# Mutating a minibinder against a Clostridium PRC-barrel protein

The target is a PRC-barrel domain-containing protein from Clostridium.

Target sequence: MKKLSVFLYTNILFKNIYDEFGDVLGELRDVYVTTEEGYARVIGYKIRKDGITFHYEFRYIEFLDKNGSVEIRTRGSKEILPMMYTYLLSKNLL

Starting binder: QDEDEDTPEEVAMMALMLRAVMANGLDDKFESLSKDGRTVTDKNGKVYSSSRALWILYKILVNQ

Every structure here, and every verdict on whether binding rises, falls or holds, is computed rather than measured.

## Candidate 1

What is the call on the binder mutations Arg52Glu and Trp55Val: keep, cut or indifferent?

Result: Cut; predicted binding worsens. In the starting binder, Arg52 grazes target Tyr32, while Trp55 spreads across a target patch including Tyr32, Ile43 and Ile80. The candidate cannot be placed reliably, so its contacts offer no explanation.

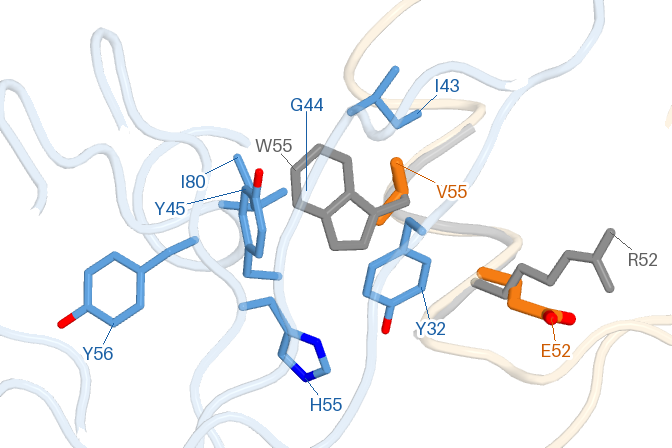
Trp55Val and Arg52Glu overlaid on the earlier pose near target Tyr32 and Ile80, with old side chains gray, new ones orange and target residues blue. These views use one predicted model apiece and draw its polar contacts as dashes; the description keeps to bonds found in a majority of the models.

## Candidate 2

How does Glu10Arg with Tyr58Phe fare against the incumbent, the best design so far?

Result: It is predicted to fare far worse. Binder Glu10 only skims the target, while Tyr58, which loses its hydroxyl here, rests on target Ile80 and Met83. With no dependable new pose, the cause stays open.

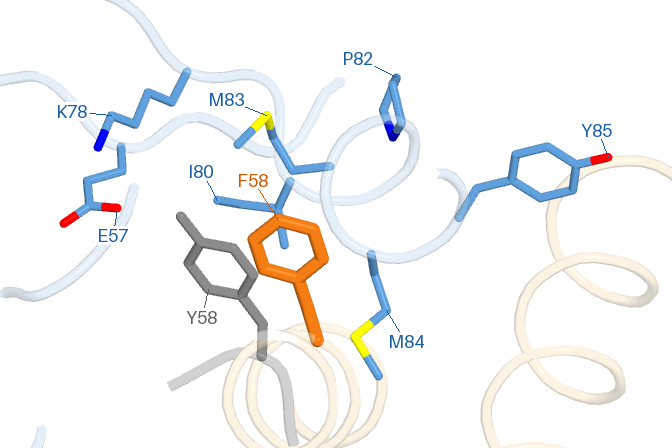
Tyr58Phe overlaid on the earlier pose beside target Ile80 and Met83.

## Candidate 3

How would Asp6Phe and Lys35Ala change the interaction?

Result: They are predicted to leave it about the same, so the incumbent stays. The pose shifts, and binder position 6 goes from brushing target Thr53 and His55 to lying against Ser77, Lys78 and Leu81, without evident benefit. Binder position 35 has no lasting contact either way.

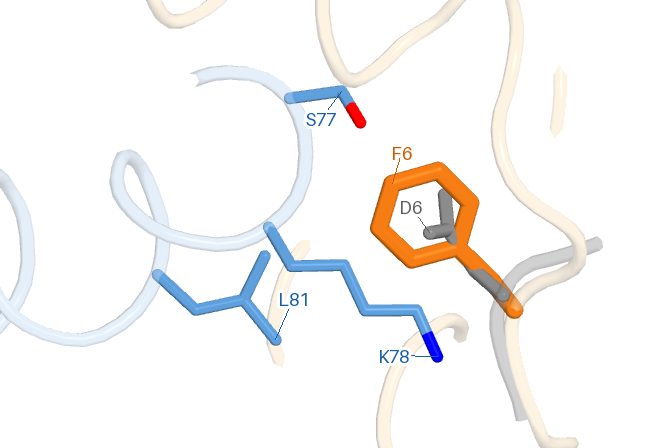
Asp6Phe near target Ser77, Lys78 and Leu81, with the old binder overlaid on the new pose.

## Candidate 4

Keep, cut or indifferent: Glu5Trp, Asp6Ser and Leu61Met?

Result: Cut; modelled binding weakens. The incumbent's Glu5 and Asp6 hardly reach the target, and its Leu61 meets target Tyr87. The new pose is too uncertain to show which mutation matters.

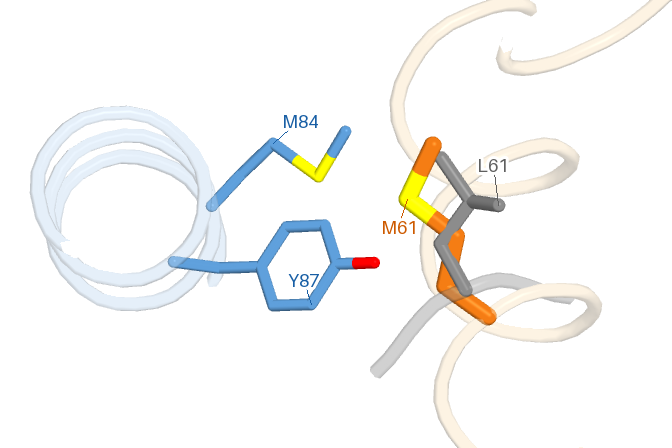
Leu61Met overlaid on the earlier pose beside target Met84 and Tyr87.

## Candidate 5

How does Leu26Ile with Arg52Gln compare with the incumbent?

Result: It is predicted to fare better and becomes the incumbent. Binder loop position 26 still leans on target Leu93, and position 52 in the binder's second helix still grazes target Tyr32. These unchanged contacts do not explain the gain.

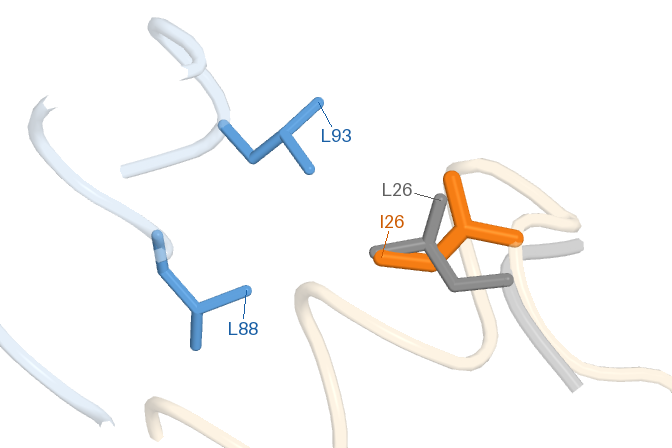
Leu26Ile beside target Leu88 and Leu93.

## Candidate 6

What would Met14Tyr, Leu16Lys and Trp55Val do to the interaction?

Result: They are predicted to strengthen it greatly, and all three carry forward. In the binder's first helix, Tyr14 and Lys16 keep their predecessors' partners, target Leu81 and Leu94. Binder Val55 gives up target Ile43, Gly44 and Tyr56, retains Tyr32, His55 and Ile80, and adds Leu81.

The pose shifts, bringing binder Met17 onto target Leu94 and binder Ala20 onto target Leu93. The smaller valine may let the helices settle differently, but it also appears in the losing candidate 1, so its companions evidently matter.

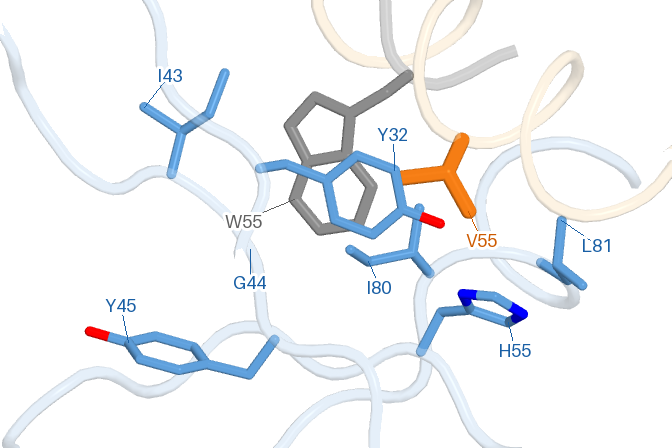
Trp55Val among target Tyr32, His55, Ile80 and Leu81.

## Candidate 7

What is the call on Val55Trp with Lys59Leu?

Result: Cut; predicted binding drops sharply. Binder Trp55 regains its broad patch and hydrogen-bonds to target His55. Binder Leu59 still touches target Ile43 but lacks lysine's hydrogen bond to that backbone and its salt bridge to target Glu57. Those polar links may be worth more than the added bulk.

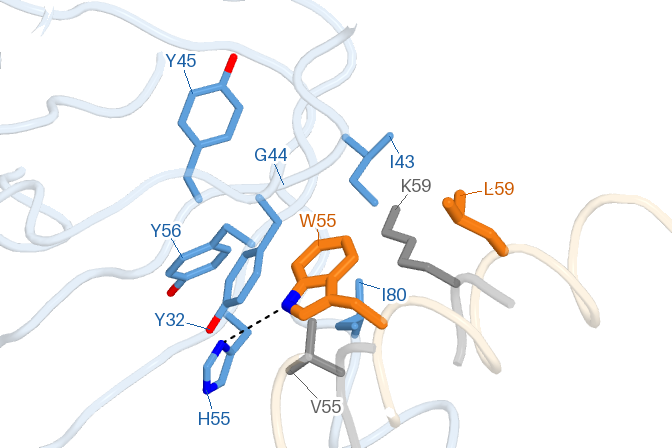
Val55Trp and Lys59Leu near target Tyr32, Ile43 and His55.

## Candidate 8

How does a binder with Ala20Val, Leu54Phe and Leu61Lys fare?

Result: Far worse than the incumbent, by prediction. Binder Val20 stays on target Leu93, and binder Phe54 adds target Ile80 to Leu81 and Met84. Binder Lys61 brings a charge beside target Tyr87. The extra bulk may displace neighbors, since binder Val55 loses target Leu81 and binder Lys16 loses target Leu94.

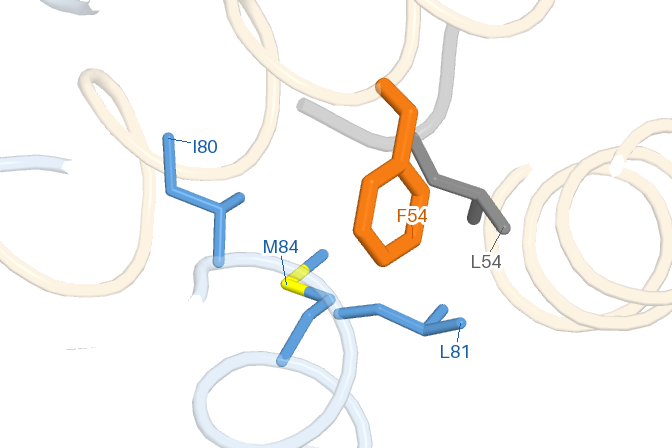
Leu54Phe against target Ile80, Leu81 and Met84.

## Candidate 9

How would Val21Ile and Leu54Ala change the interaction?

Result: They are expected to weaken it greatly. Binder Ile21 keeps target Leu88 and adds Met84, but binder Ala54 scarcely reaches target Leu81 and Met84, which leucine covers. Uncovering that hydrophobic patch is a plausible cause, though neither mutation is tested alone.

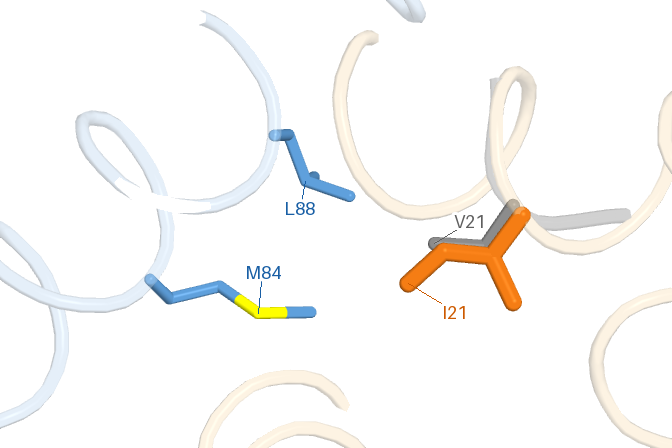
Val21Ile beside target Met84 and Leu88.

## Candidate 10

Keep, cut or indifferent: Asp2Glu with Leu54Met?

Result: Cut; computed binding is far worse. Neither acid at binder position 2 holds a steady contact. Binder Met54 retains target Met84, but both it and Val55 lose target Leu81, suggesting that leucine's branched shape suits this spot.

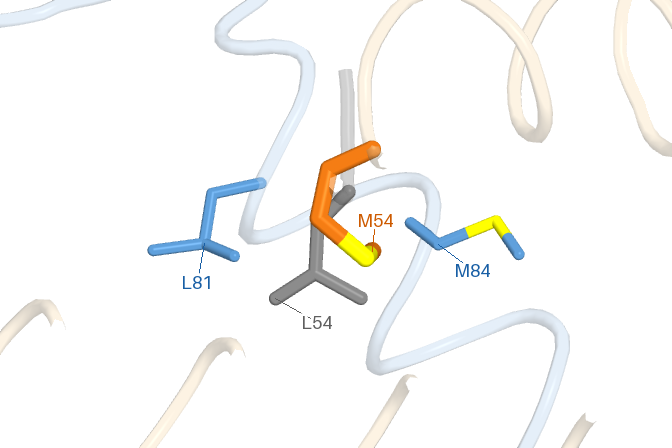
Leu54Met beside target Leu81 and Met84.

## Candidate 11

How does Gln52Asn with Gln64Asn fare against the incumbent?

Result: It is predicted to fare far worse. Each side chain shortens by one carbon, and the pose shifts. Binder position 52 loses its faint touch on target Tyr32 and Lys46, and binder position 64 loses its hydrogen bond to target Glu36. Lost reach may contribute.

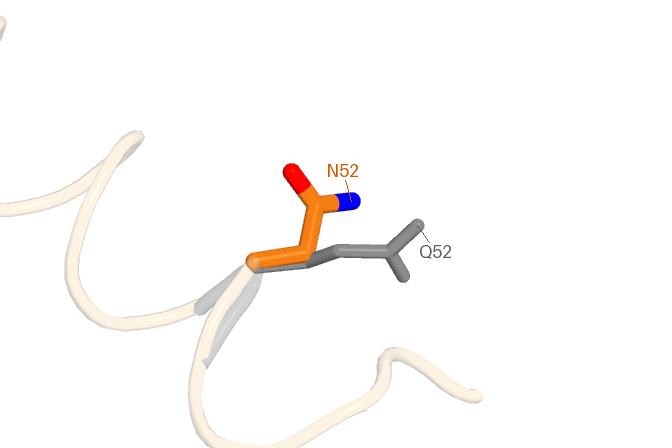
Gln52Asn with the old binder overlaid on the new pose and no target residue near enough to draw.

## Candidate 12

What would Val55Trp and Lys59Asn do to the interaction?

Result: They would greatly weaken the modelled interaction. Binder Trp55 trades target Leu81 for Ile43, Gly44 and Tyr56 as the pose shifts. Binder Asn59 merely brushes target Ile43, without lysine's hydrogen bond or salt bridge. As in candidate 7, gaining tryptophan cannot be separated from losing lysine.

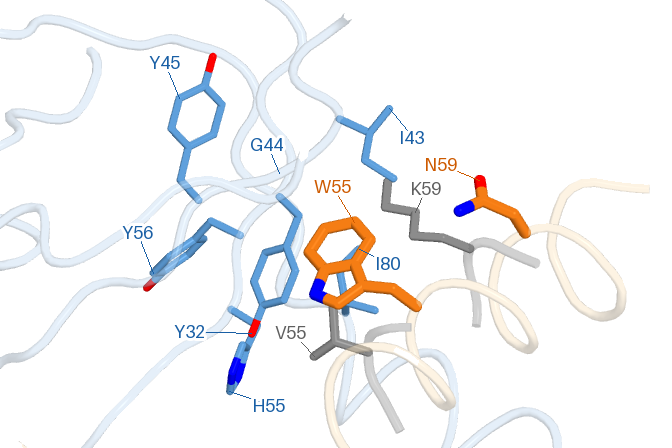
Val55Trp and Lys59Asn near target Tyr32, Ile43 and Tyr56.

## Candidate 13

What is the call on Ser51Thr with Gln52Asp?

Result: Keep; predicted binding improves, making this the incumbent. Binder Thr51 drops serine's hydrogen bond to target His55 but stays against that ring and reaches target Leu81. Where glutamine only grazes, binder Asp52 rests on target Tyr32, hydrogen-bonds to it and forms a salt bridge with target Lys46. Binder Asp2 also pairs with target Arg48. Both the added methyl and the matched charges may help.

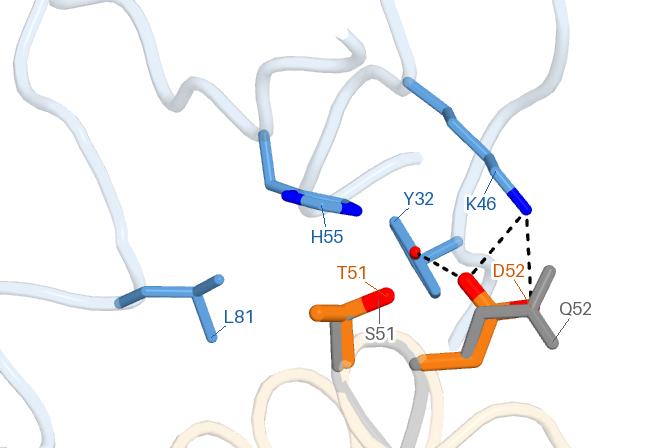
Gln52Asp and Ser51Thr with target Tyr32, Lys46, His55 and Leu81.

## Candidate 14

How does a binder with Glu3His, Glu5Gly and Lys16Leu fare?

Result: It is expected to fare far worse. The incumbent's Glu3 skims target Arg48, its Glu5 lies on target Gly51, and its Lys16 on target Leu94. Removing acids near a basic target residue could hurt, but no reliable pose supports that guess.

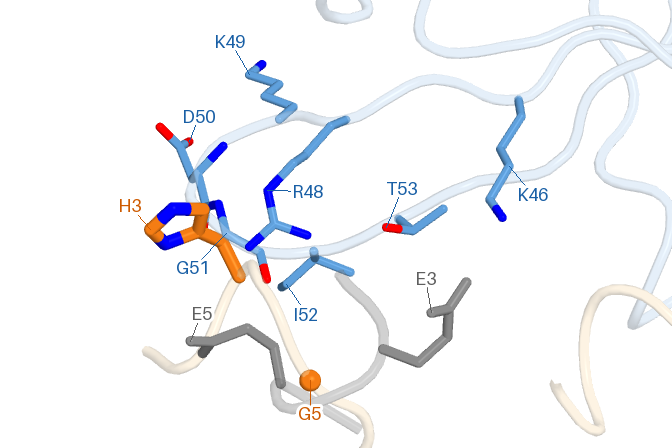
Glu5Gly and Glu3His overlaid on the earlier pose near target Arg48 and Gly51.

## Candidate 15

How would Glu5Met, Ala20Gln and Leu57Tyr change the interaction?

Result: They are predicted to weaken it. The mutated positions keep their respective contacts with target Gly51, Leu93 and, faintly, Met84. The cost may be indirect, as binder Ile26 leaves target Leu93 and binder Val55 leaves target Leu81.

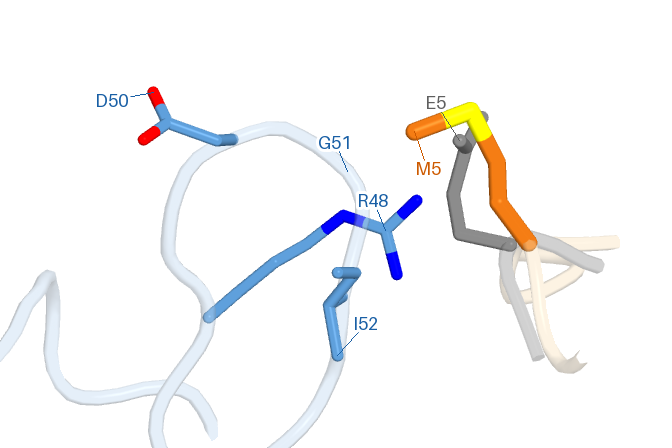
Glu5Met near target Arg48 and Gly51.

## Candidate 16

Keep, cut or indifferent: Ala20Pro, Val21His and Tyr58Gln?

Result: Cut; predicted binding falls steeply. The incumbent's Ala20 and Val21 meet target Leu93 and Leu88, and its Tyr58 spans target Ile80, Met83, Met84 and Tyr87. No trustworthy pose emerges, but proline may disrupt the first helix, and polar replacements probably suit this hydrophobic surface poorly.

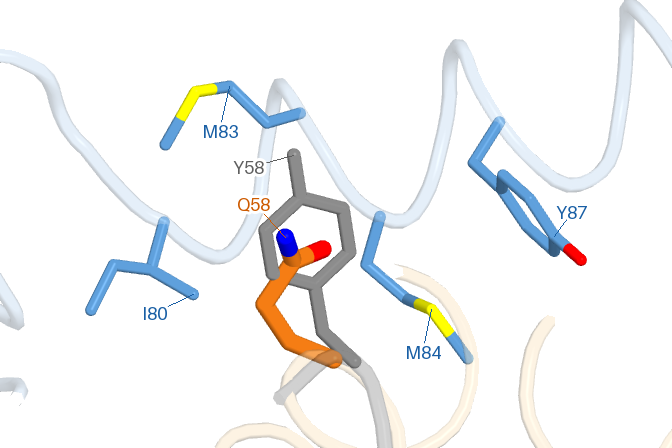
Tyr58Gln overlaid on the earlier pose among target Ile80, Met83, Met84 and Tyr87.

## Candidate 17

How does the combination of Asp2Tyr, Lys16Ile and Lys59Gln compare with the incumbent?

Result: It is predicted to fare worse. Binder Tyr2 loses aspartate's salt bridges to target Arg29 and Arg48, and binder Ile16 hardly reaches target Leu94. Binder Gln59 preserves the packing and backbone hydrogen bond at target Ile43 but not the salt bridge to target Glu57. Lost charge pairing is a likely contributor.

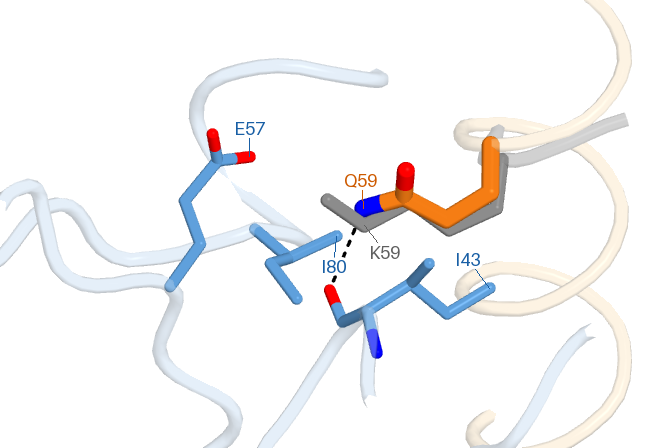
Lys59Gln near target Ile43, Glu57 and Ile80.

## Candidate 18

What would Ile56Asn, Lys59Glu and Asn63Ala do to the interaction?

Result: They are expected to weaken it. Binder Asn56 lets go of target Tyr32, while binder position 63 has no steady contact either way. Binder Glu59 still touches target Ile43 but exchanges the backbone hydrogen bond and the target Glu57 pairing for a salt bridge with target Arg41, which apparently does not cover the losses.

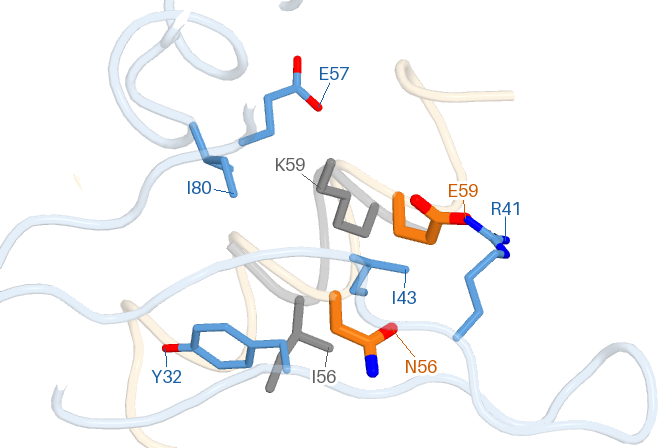
Lys59Glu and Ile56Asn near target Tyr32, Arg41, Ile43 and Glu57.

## What does this target want from a binder?

The best design is candidate 13, predicted to bind far better than the start, with a confidently modelled interface. It carries Met14Tyr, Leu16Lys, Leu26Ile, Ser51Thr, Arg52Asp (by way of glutamine) and Trp55Val.

Final binder: QDEDEDTPEEVAMYAKMLRAVMANGIDDKFESLSKDGRTVTDKNGKVYSSTDALVILYKILVNQ

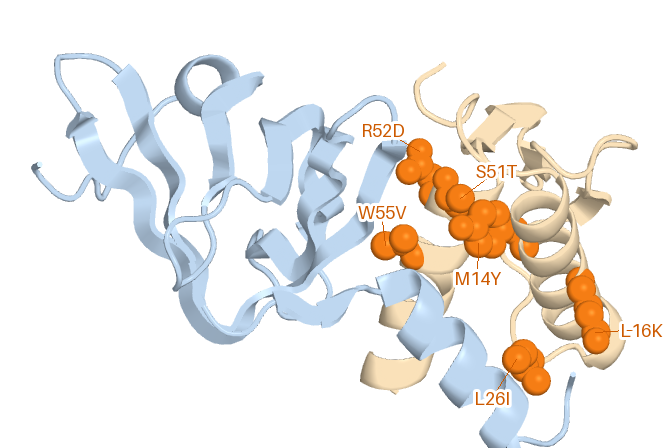
The final complex, with the target pale blue, the binder pale orange and side chains that differ from the start as orange spheres.

The predictions favor a closely fitted hydrophobic core. On the binder's second helix, branched Leu54, compact Val55, aromatic Tyr58 and nonpolar Leu61 cover target Ile80, Leu81, Met83, Met84 and Tyr87. On its first helix, Met13, Tyr14, Met17, small Ala20 and Val21 extend that cover to target Tyr85, Leu88, Leu93 and Leu94.

Around this core, they favor matched charges: binder Asp2 with target Arg29 and Arg48, binder Asp52 with target Lys46, and binder Lys59 with target Glu57. The binder's branched Thr51 and Ile56 add packing against target His55 and Tyr32.

They disfavor replacing binder Leu54, Tyr58 or Lys59, enlarging Ala20, or stripping acids from the binder's N-terminal loop. Because every candidate combines mutations, these preferences for single positions remain inferences.